The target was HypA from the Parcubacteria group, a nickel metallochaperone involved in hydrogenase maturation.

Target sequence: MHDIHVANKVYKLVLEYAQKTGLKIVKKVEIDLGSITEHGANISAENLEFNLKMLGRDFFPDDVQINISKVTGSDWKLVSISGD

Starting nanobody: QVQLVESGGGSVQAGGSLRLSCAASGSGFIILAMGWFRQAPGKEREGVAALSTFNGATYYADSVKGRFTVSLDNAKNTVYLQMNSLKPEDTALYYCAAPVLLRNGNEYRVNSQYWGQGTQVTVSA

Modelled complex:
Amino acid sequence: MHDIHVANKVYKLVLEYAQKTGLKIVKKVEIDLGSITEHGANISAENLEFNLKMLGRDFFPDDVQINISKVTGSDWKLVSISGD
Amino acid sequence: QVQLVESGGGSVQAGGSLRLSCAASGSGFIILAMGWFRQAPGKEREGVAALSTFNGATYYADSVKGRFTVSLDNAKNTVYLQMNSLKPEDTALYYCAAPVLLRNGNEYRVNSQYWGQGTQVTVSA
């Protein structure tokens, strides 16, 4: 199993926020990503985006925008979701 | 805008009880969680209790577990902190805080900067 613990947590929040907002389609997700280590390596923005798209392949539209900004610190934050 | 207003503070003897309320008002927001924090003179602000509005999950600081209970009234958009078996060391200014989703058209953005003004709790020996 790939190191997707952070991606699982982020995807779960996206689902929760979609439910609370009533959005039918999530078209854009914005995430701040700090320096987080899994299995001795920092999680890259590219790996997080890939894992989120895989986790949400039956949920996200094919053209979903997942924007990840590297920030200082050692945590992550789901900044926003947008859609219809 | 979101406004948070605490109430229910006061003075009580050790062993007594108080119930704090935090009412949220305004428009264009969805509350994600509600937390209670406290600050005693000369000490740093510390988290006391919190409740997620999604699944009702709760958190309590070790110092208050078993004595304090956080609860939500969705109809009134109000979160409560029931404080039982109060001790002098619970004396503090109690604040509520709420991370929210702010709506701007079809975008929902997280904002964690909403705090109430605080309500004083004083517990006499």

The site comprised a target helix bearing Glu16, Tyr17, Lys20 and Thr21, the adjacent strand from Lys77 to Gly83, and nearby Leu23 and Glu30. The nanobody's CDR1 and CDR2 loops met the helix, while CDR3 touched the helix and paired with the strand through backbone hydrogen bonds. Numbering is sequential along each chain, and all substitutions were in the binder. Binding was never measured; every structure and outcome here was computed.

The first mutant combined Thr53→Phe, Leu101→Met and Arg109→Ser. Thr53 had hydrogen-bonded to target Lys20, Leu101 had rested against target Tyr17, and Arg109 had touched target Ser80 and formed a salt bridge with Glu30. Predicted affinity fell sharply from that of the starting design. No reliable complex emerged, leaving the cause unresolved.

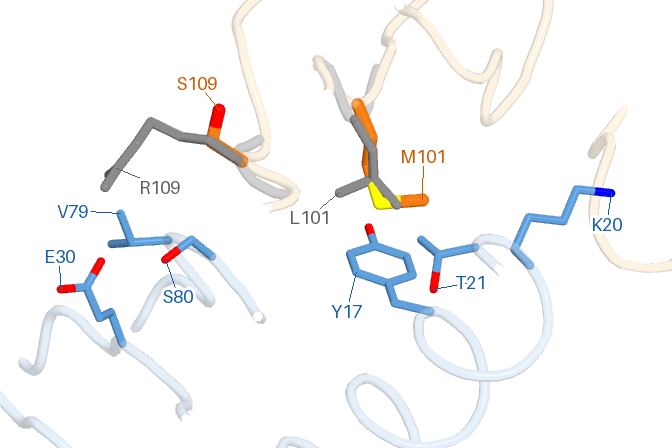
Leu101→Met and Arg109→Ser near target Tyr17 and Glu30, with old side chains gray, new ones orange and target residues blue. These views use one predicted model apiece and draw its polar contacts as dashes; the description keeps to bonds found in a majority of the models.

Ile31→Val, Leu32→Ile and Phe54→Leu altered residues that had, respectively, grazed target Lys20, contacted Tyr17, and lain across Glu16, Gln19 and Lys20. Predicted affinity rose, and this mutant became the running best. Val31 and Ile32 kept the earlier contacts, while Leu54 exchanged target Gln19 for Tyr17. A better fit to the helix may have outweighed a hydrogen bond lost by binder Thr53, although no substitution could be credited individually.

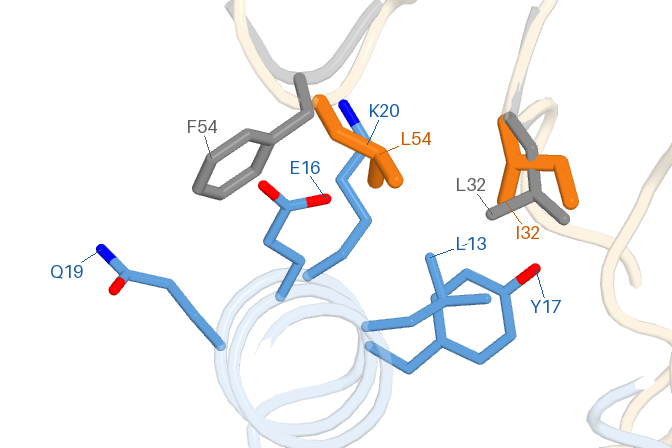
Phe54→Leu and Leu32→Ile beside target Glu16, Tyr17, Gln19 and Lys20.

Leu54→Asn and Arg109→Asn replaced that helix-facing leucine and the partner of target Glu30. The mutant was expected to be a much weaker binder than the running best. Asn54 hydrogen-bonded to target Glu16 but left Tyr17, and Asn109 scarcely reached the strand. New polar contacts apparently did not repay the lost packing and charge pairing.

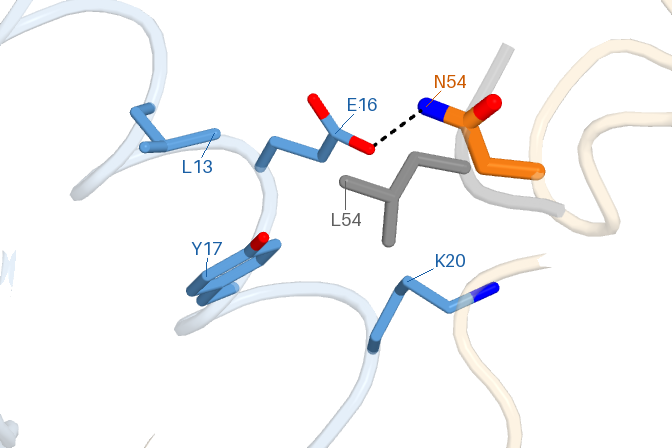
Leu54→Asn with target Glu16, Tyr17 and Lys20.

Ile30→Thr, Leu101→Tyr and Tyr108→His came next. Ile30 had contacted target Lys20 and Thr21, Leu101 had met Tyr17, and Tyr108 had covered Thr21 and Leu23 while pairing with the Ile81 backbone. A large fall in predicted affinity followed. The binder could not be placed with confidence, possibly because its hydrophobic surface was disrupted.

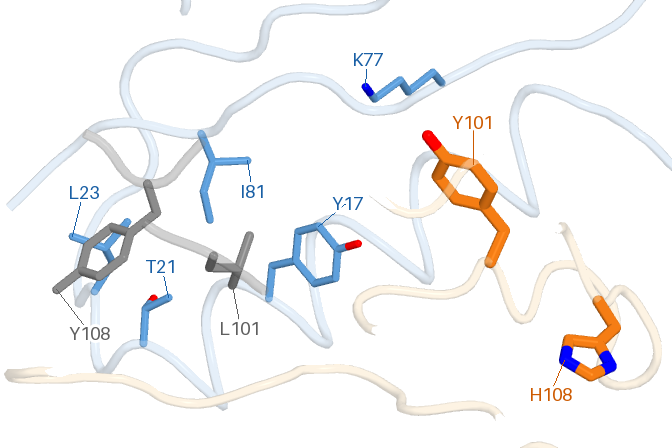
Tyr108→His and Leu101→Tyr, overlaid on the earlier pose, near target Tyr17, Thr21 and Leu23.

Leu101→Pro and Arg109→Lys changed the contacts with target Tyr17 and Glu30, respectively. Predicted affinity dropped steeply, and the binding mode was uncertain. Lysine preserved the positive charge, but its shorter reach, or a proline constraint on CDR3, may have been unsuitable.

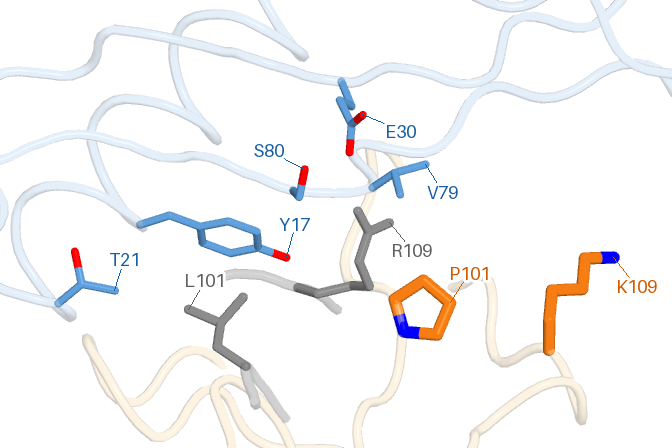
Arg109→Lys and Leu101→Pro, overlaid on the earlier pose, near target Glu30 and Tyr17.

Ile30→Asp and Arg109→Tyr, at contacts with the target helix and Glu30, were joined by Val110→Gln. Val110 had touched target Tyr17 and Lys77 and paired with the Val79 backbone. Far weaker binding was predicted, without a dependable structure. Placing polar groups at formerly hydrophobic contacts was one plausible cost.

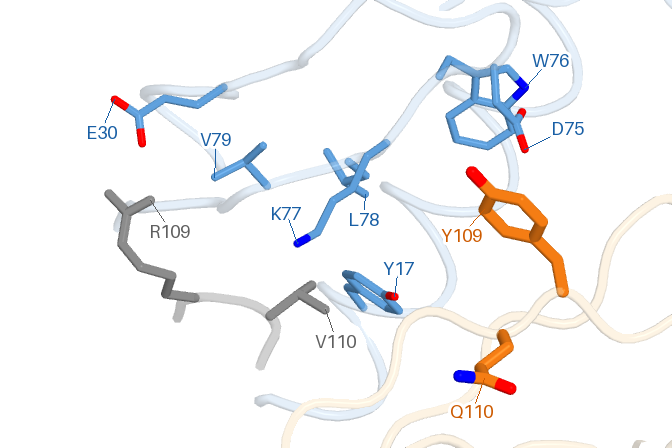
Val110→Gln and Arg109→Tyr, overlaid on the earlier pose, near target Tyr17, Glu30 and Lys77.

Another mutant carried Leu101→Gln, Glu107→His and Tyr108→Val. Glu107 had sat near the like-charged target Glu30, while the other two had covered target Tyr17, Thr21 and Leu23. Predicted affinity fell heavily, and no trustworthy arrangement was found. Any relief of repulsion was probably outweighed by lost packing.

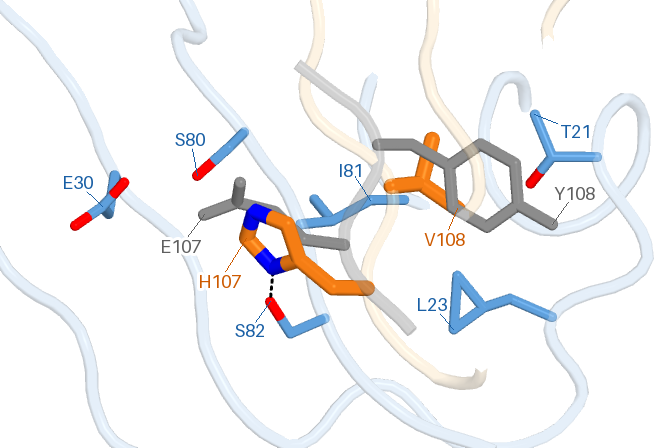
Tyr108→Val and Glu107→His with target Thr21, Leu23 and Glu30.

Asn106→Phe, Arg109→His and Val110→Thr lay along the target strand, where the original residues had engaged Gly83, Ser80 and Val79. This combination was expected to bind much more weakly. Phe106 added packing against target Leu23, Gly83 and Asp84, and Thr110 added hydrogen bonds to the strand. However, His109 lacked the salt bridge and Thr110 missed target Lys77, losses that may have mattered more.

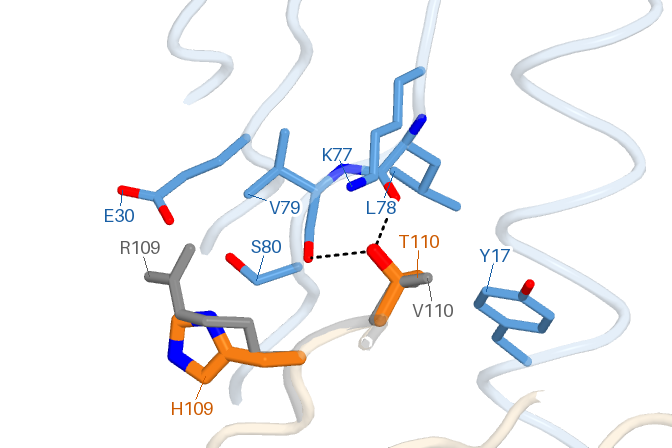
Val110→Thr and Arg109→His with target Glu30, Lys77, Leu78 and Val79.

Thr53→Ser and Leu54→Lys modified CDR2, where Thr53 had made a backbone hydrogen bond to target Lys20 and Leu54 had spanned Glu16, Tyr17 and Lys20. Predicted affinity fell. Ser53 still bonded to target Lys20, but Lys54 retained only Glu16, suggesting that hydrophobic coverage was worth more here than a complementary charge.

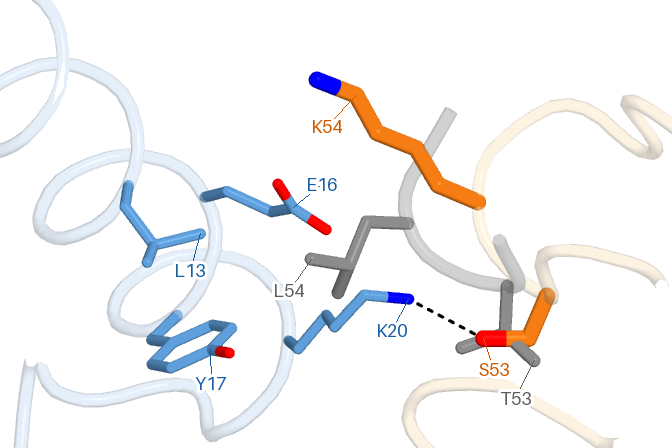
Leu54→Lys and Thr53→Ser beside target Glu16, Tyr17 and Lys20.

Leu54→His, Leu101→Ser and Asn106→His replaced the leucines against target Tyr17 and the backbone partner of target Gly83. The result was a much weaker predicted binder with no well-defined placement. Loss of nonpolar contact around the tyrosine was a possible cause.

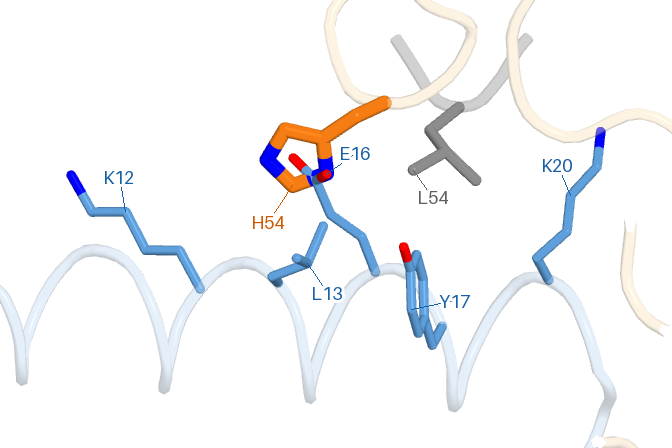
Leu54→His, overlaid on the earlier pose, near target Glu16, Tyr17 and Lys20.

Pro99→Glu and Ser112→Asn involved CDR3 residues without persistent target contacts. Predicted affinity was essentially unchanged, and the running best was retained. Glu99 only brushed target Tyr17, and Asn112 remained unengaged. Binder Arg109 lost its salt bridge, perhaps offset by new contacts from Glu107 to target Ser80 and from Val110 to target Leu78.

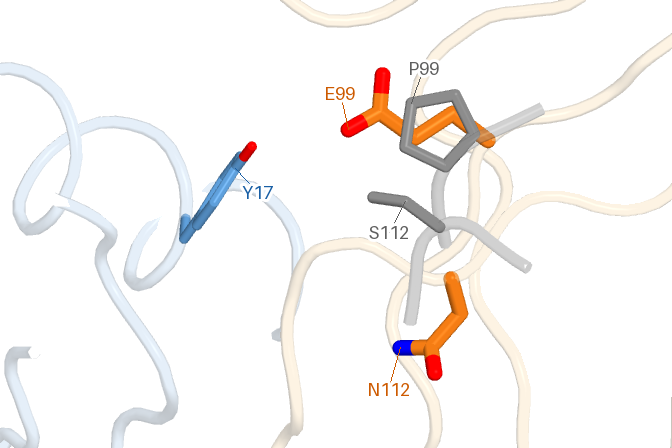
Pro99→Glu and Ser112→Asn with target Tyr17.

Thr53→Ser, Asn106→Ser and Arg109→Tyr changed the partners of target Lys20, Gly83 and Glu30. Predicted affinity declined sharply. Both serines kept the backbone hydrogen bonds, and binder Glu107 gained a salt bridge to target Lys28. Tyr109, however, did not engage target Glu30, and binder Val110 lost target Lys77, which together offered a likely explanation.

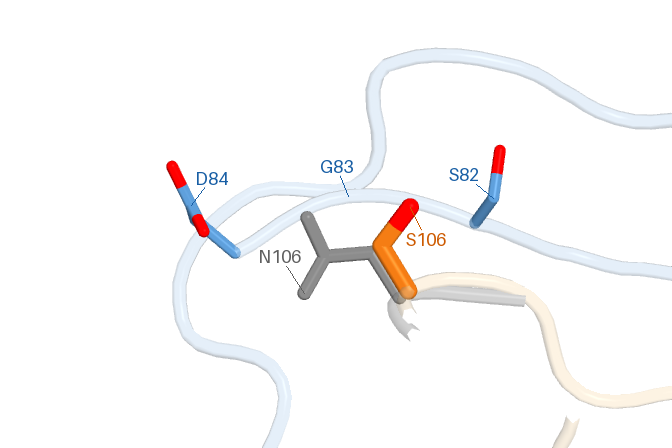
Asn106→Ser beside target Ser82, Gly83 and Asp84.

Ile30→Val shortened a side chain lying against target Lys20 and Thr21, and Thr53→Ala trimmed a residue with a backbone hydrogen bond to Lys20. Expected to be a stronger binder, this mutant became the running best. Val30 touched only target Lys20, and Ala53 preserved the backbone bond. The threonine hydroxyl thus seemed dispensable, but the contacts did not explain the gain.

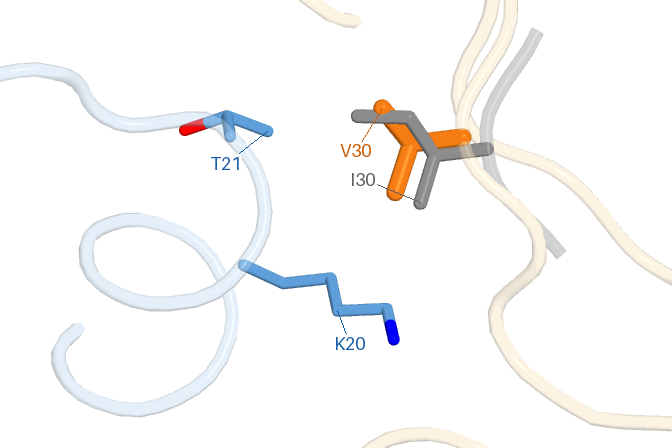
Ile30→Val beside target Lys20 and Thr21.

On this background, Leu101→Ile and Arg109→Asn altered the contacts with target Tyr17 and Glu30. Predicted affinity fell far below that of the running best. Ile101 kept target Tyr17 and added Thr21, whereas Asn109 made no salt bridge and binder Val110 lost target Lys77. The earlier Asn109 mutant shared these losses, making position 109 the likelier cause.

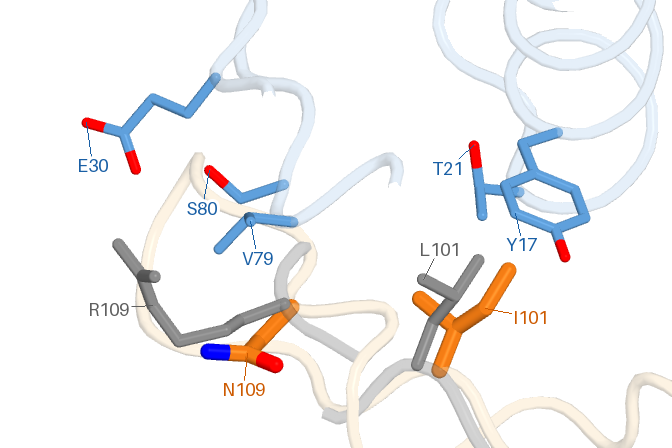
Arg109→Asn and Leu101→Ile with target Tyr17, Thr21 and Glu30.

Glu107→His and Val110→Pro replaced the acid near target Glu30 and the valine paired with target Val79. A much weaker binder was predicted. His107 made only glancing contacts, and binder Arg109 lost its salt bridge. Pro110 still touched target Tyr17 but lost Lys77 and the Val79 pairing; lacking an amide hydrogen, proline probably disrupted the strand interaction.

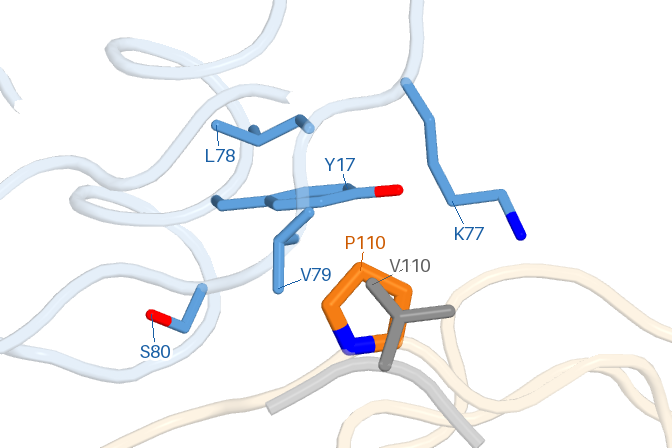
Val110→Pro with target Tyr17, Lys77 and Val79.

Ala53→Leu and Leu101→Asp changed residues that had bonded to target Lys20 and leaned on target Tyr17. Predicted affinity fell steeply, with no credible complex to inspect. A charge beside the aromatic ring, crowding at position 53, or both may have been responsible.

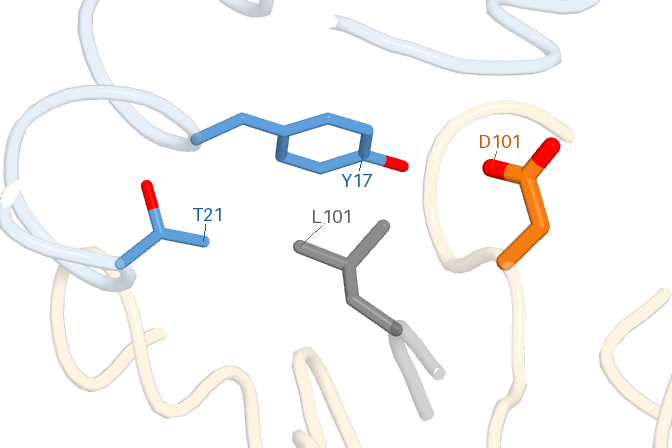
Leu101→Asp, overlaid on the earlier pose, near target Tyr17 and Thr21.

The best design overall carried Ile30→Val, Ile31→Val, Leu32→Ile, Thr53→Ala and Phe54→Leu, with CDR3 unchanged. It was expected to bind more strongly than the start. Its interface, modelled with moderate confidence, also included a hydrogen bond from framework Asn74 to target Lys20.

Final sequence: QVQLVESGGGSVQAGGSLRLSCAASGSGFVVIAMGWFRQAPGKEREGVAALSALNGATYYADSVKGRFTVSLDNAKNTVYLQMNSLKPEDTALYYCAAPVLLRNGNEYRVNSQYWGQGTQVTVSA

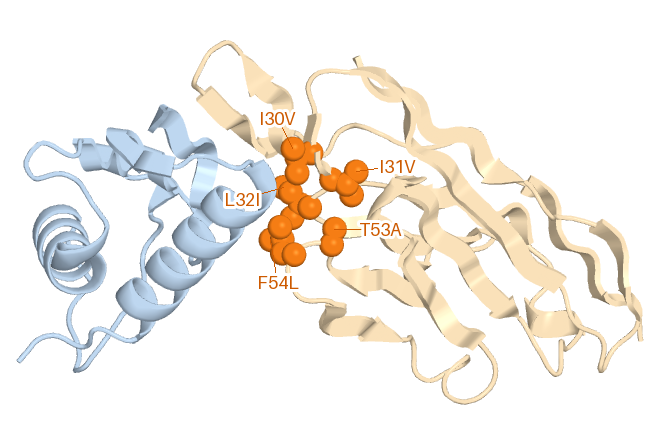
The final complex, with the target pale blue, the binder pale orange and substituted side chains as orange spheres.

Against the target helix, the predictions favored compact aliphatic side chains at binder positions 30, 32, 53 and 54, with Ile32, Leu54, Leu101 and Val110 gathered around target Tyr17. Along the strand, they favored backbone pairing through binder positions 106, 108 and 110, with tyrosine at 108, arginine at 109 facing target Glu30, and valine at 110. Every mutant lacking Arg109 fared far worse, although one that kept it lost the salt bridge without evident cost. Because substitutions were always combined, these preferences remain inferences. The predictions argued against polar or charged residues at 54, 101 and 110, proline at 101 or 110, and trading existing packing for extra hydrogen bonds.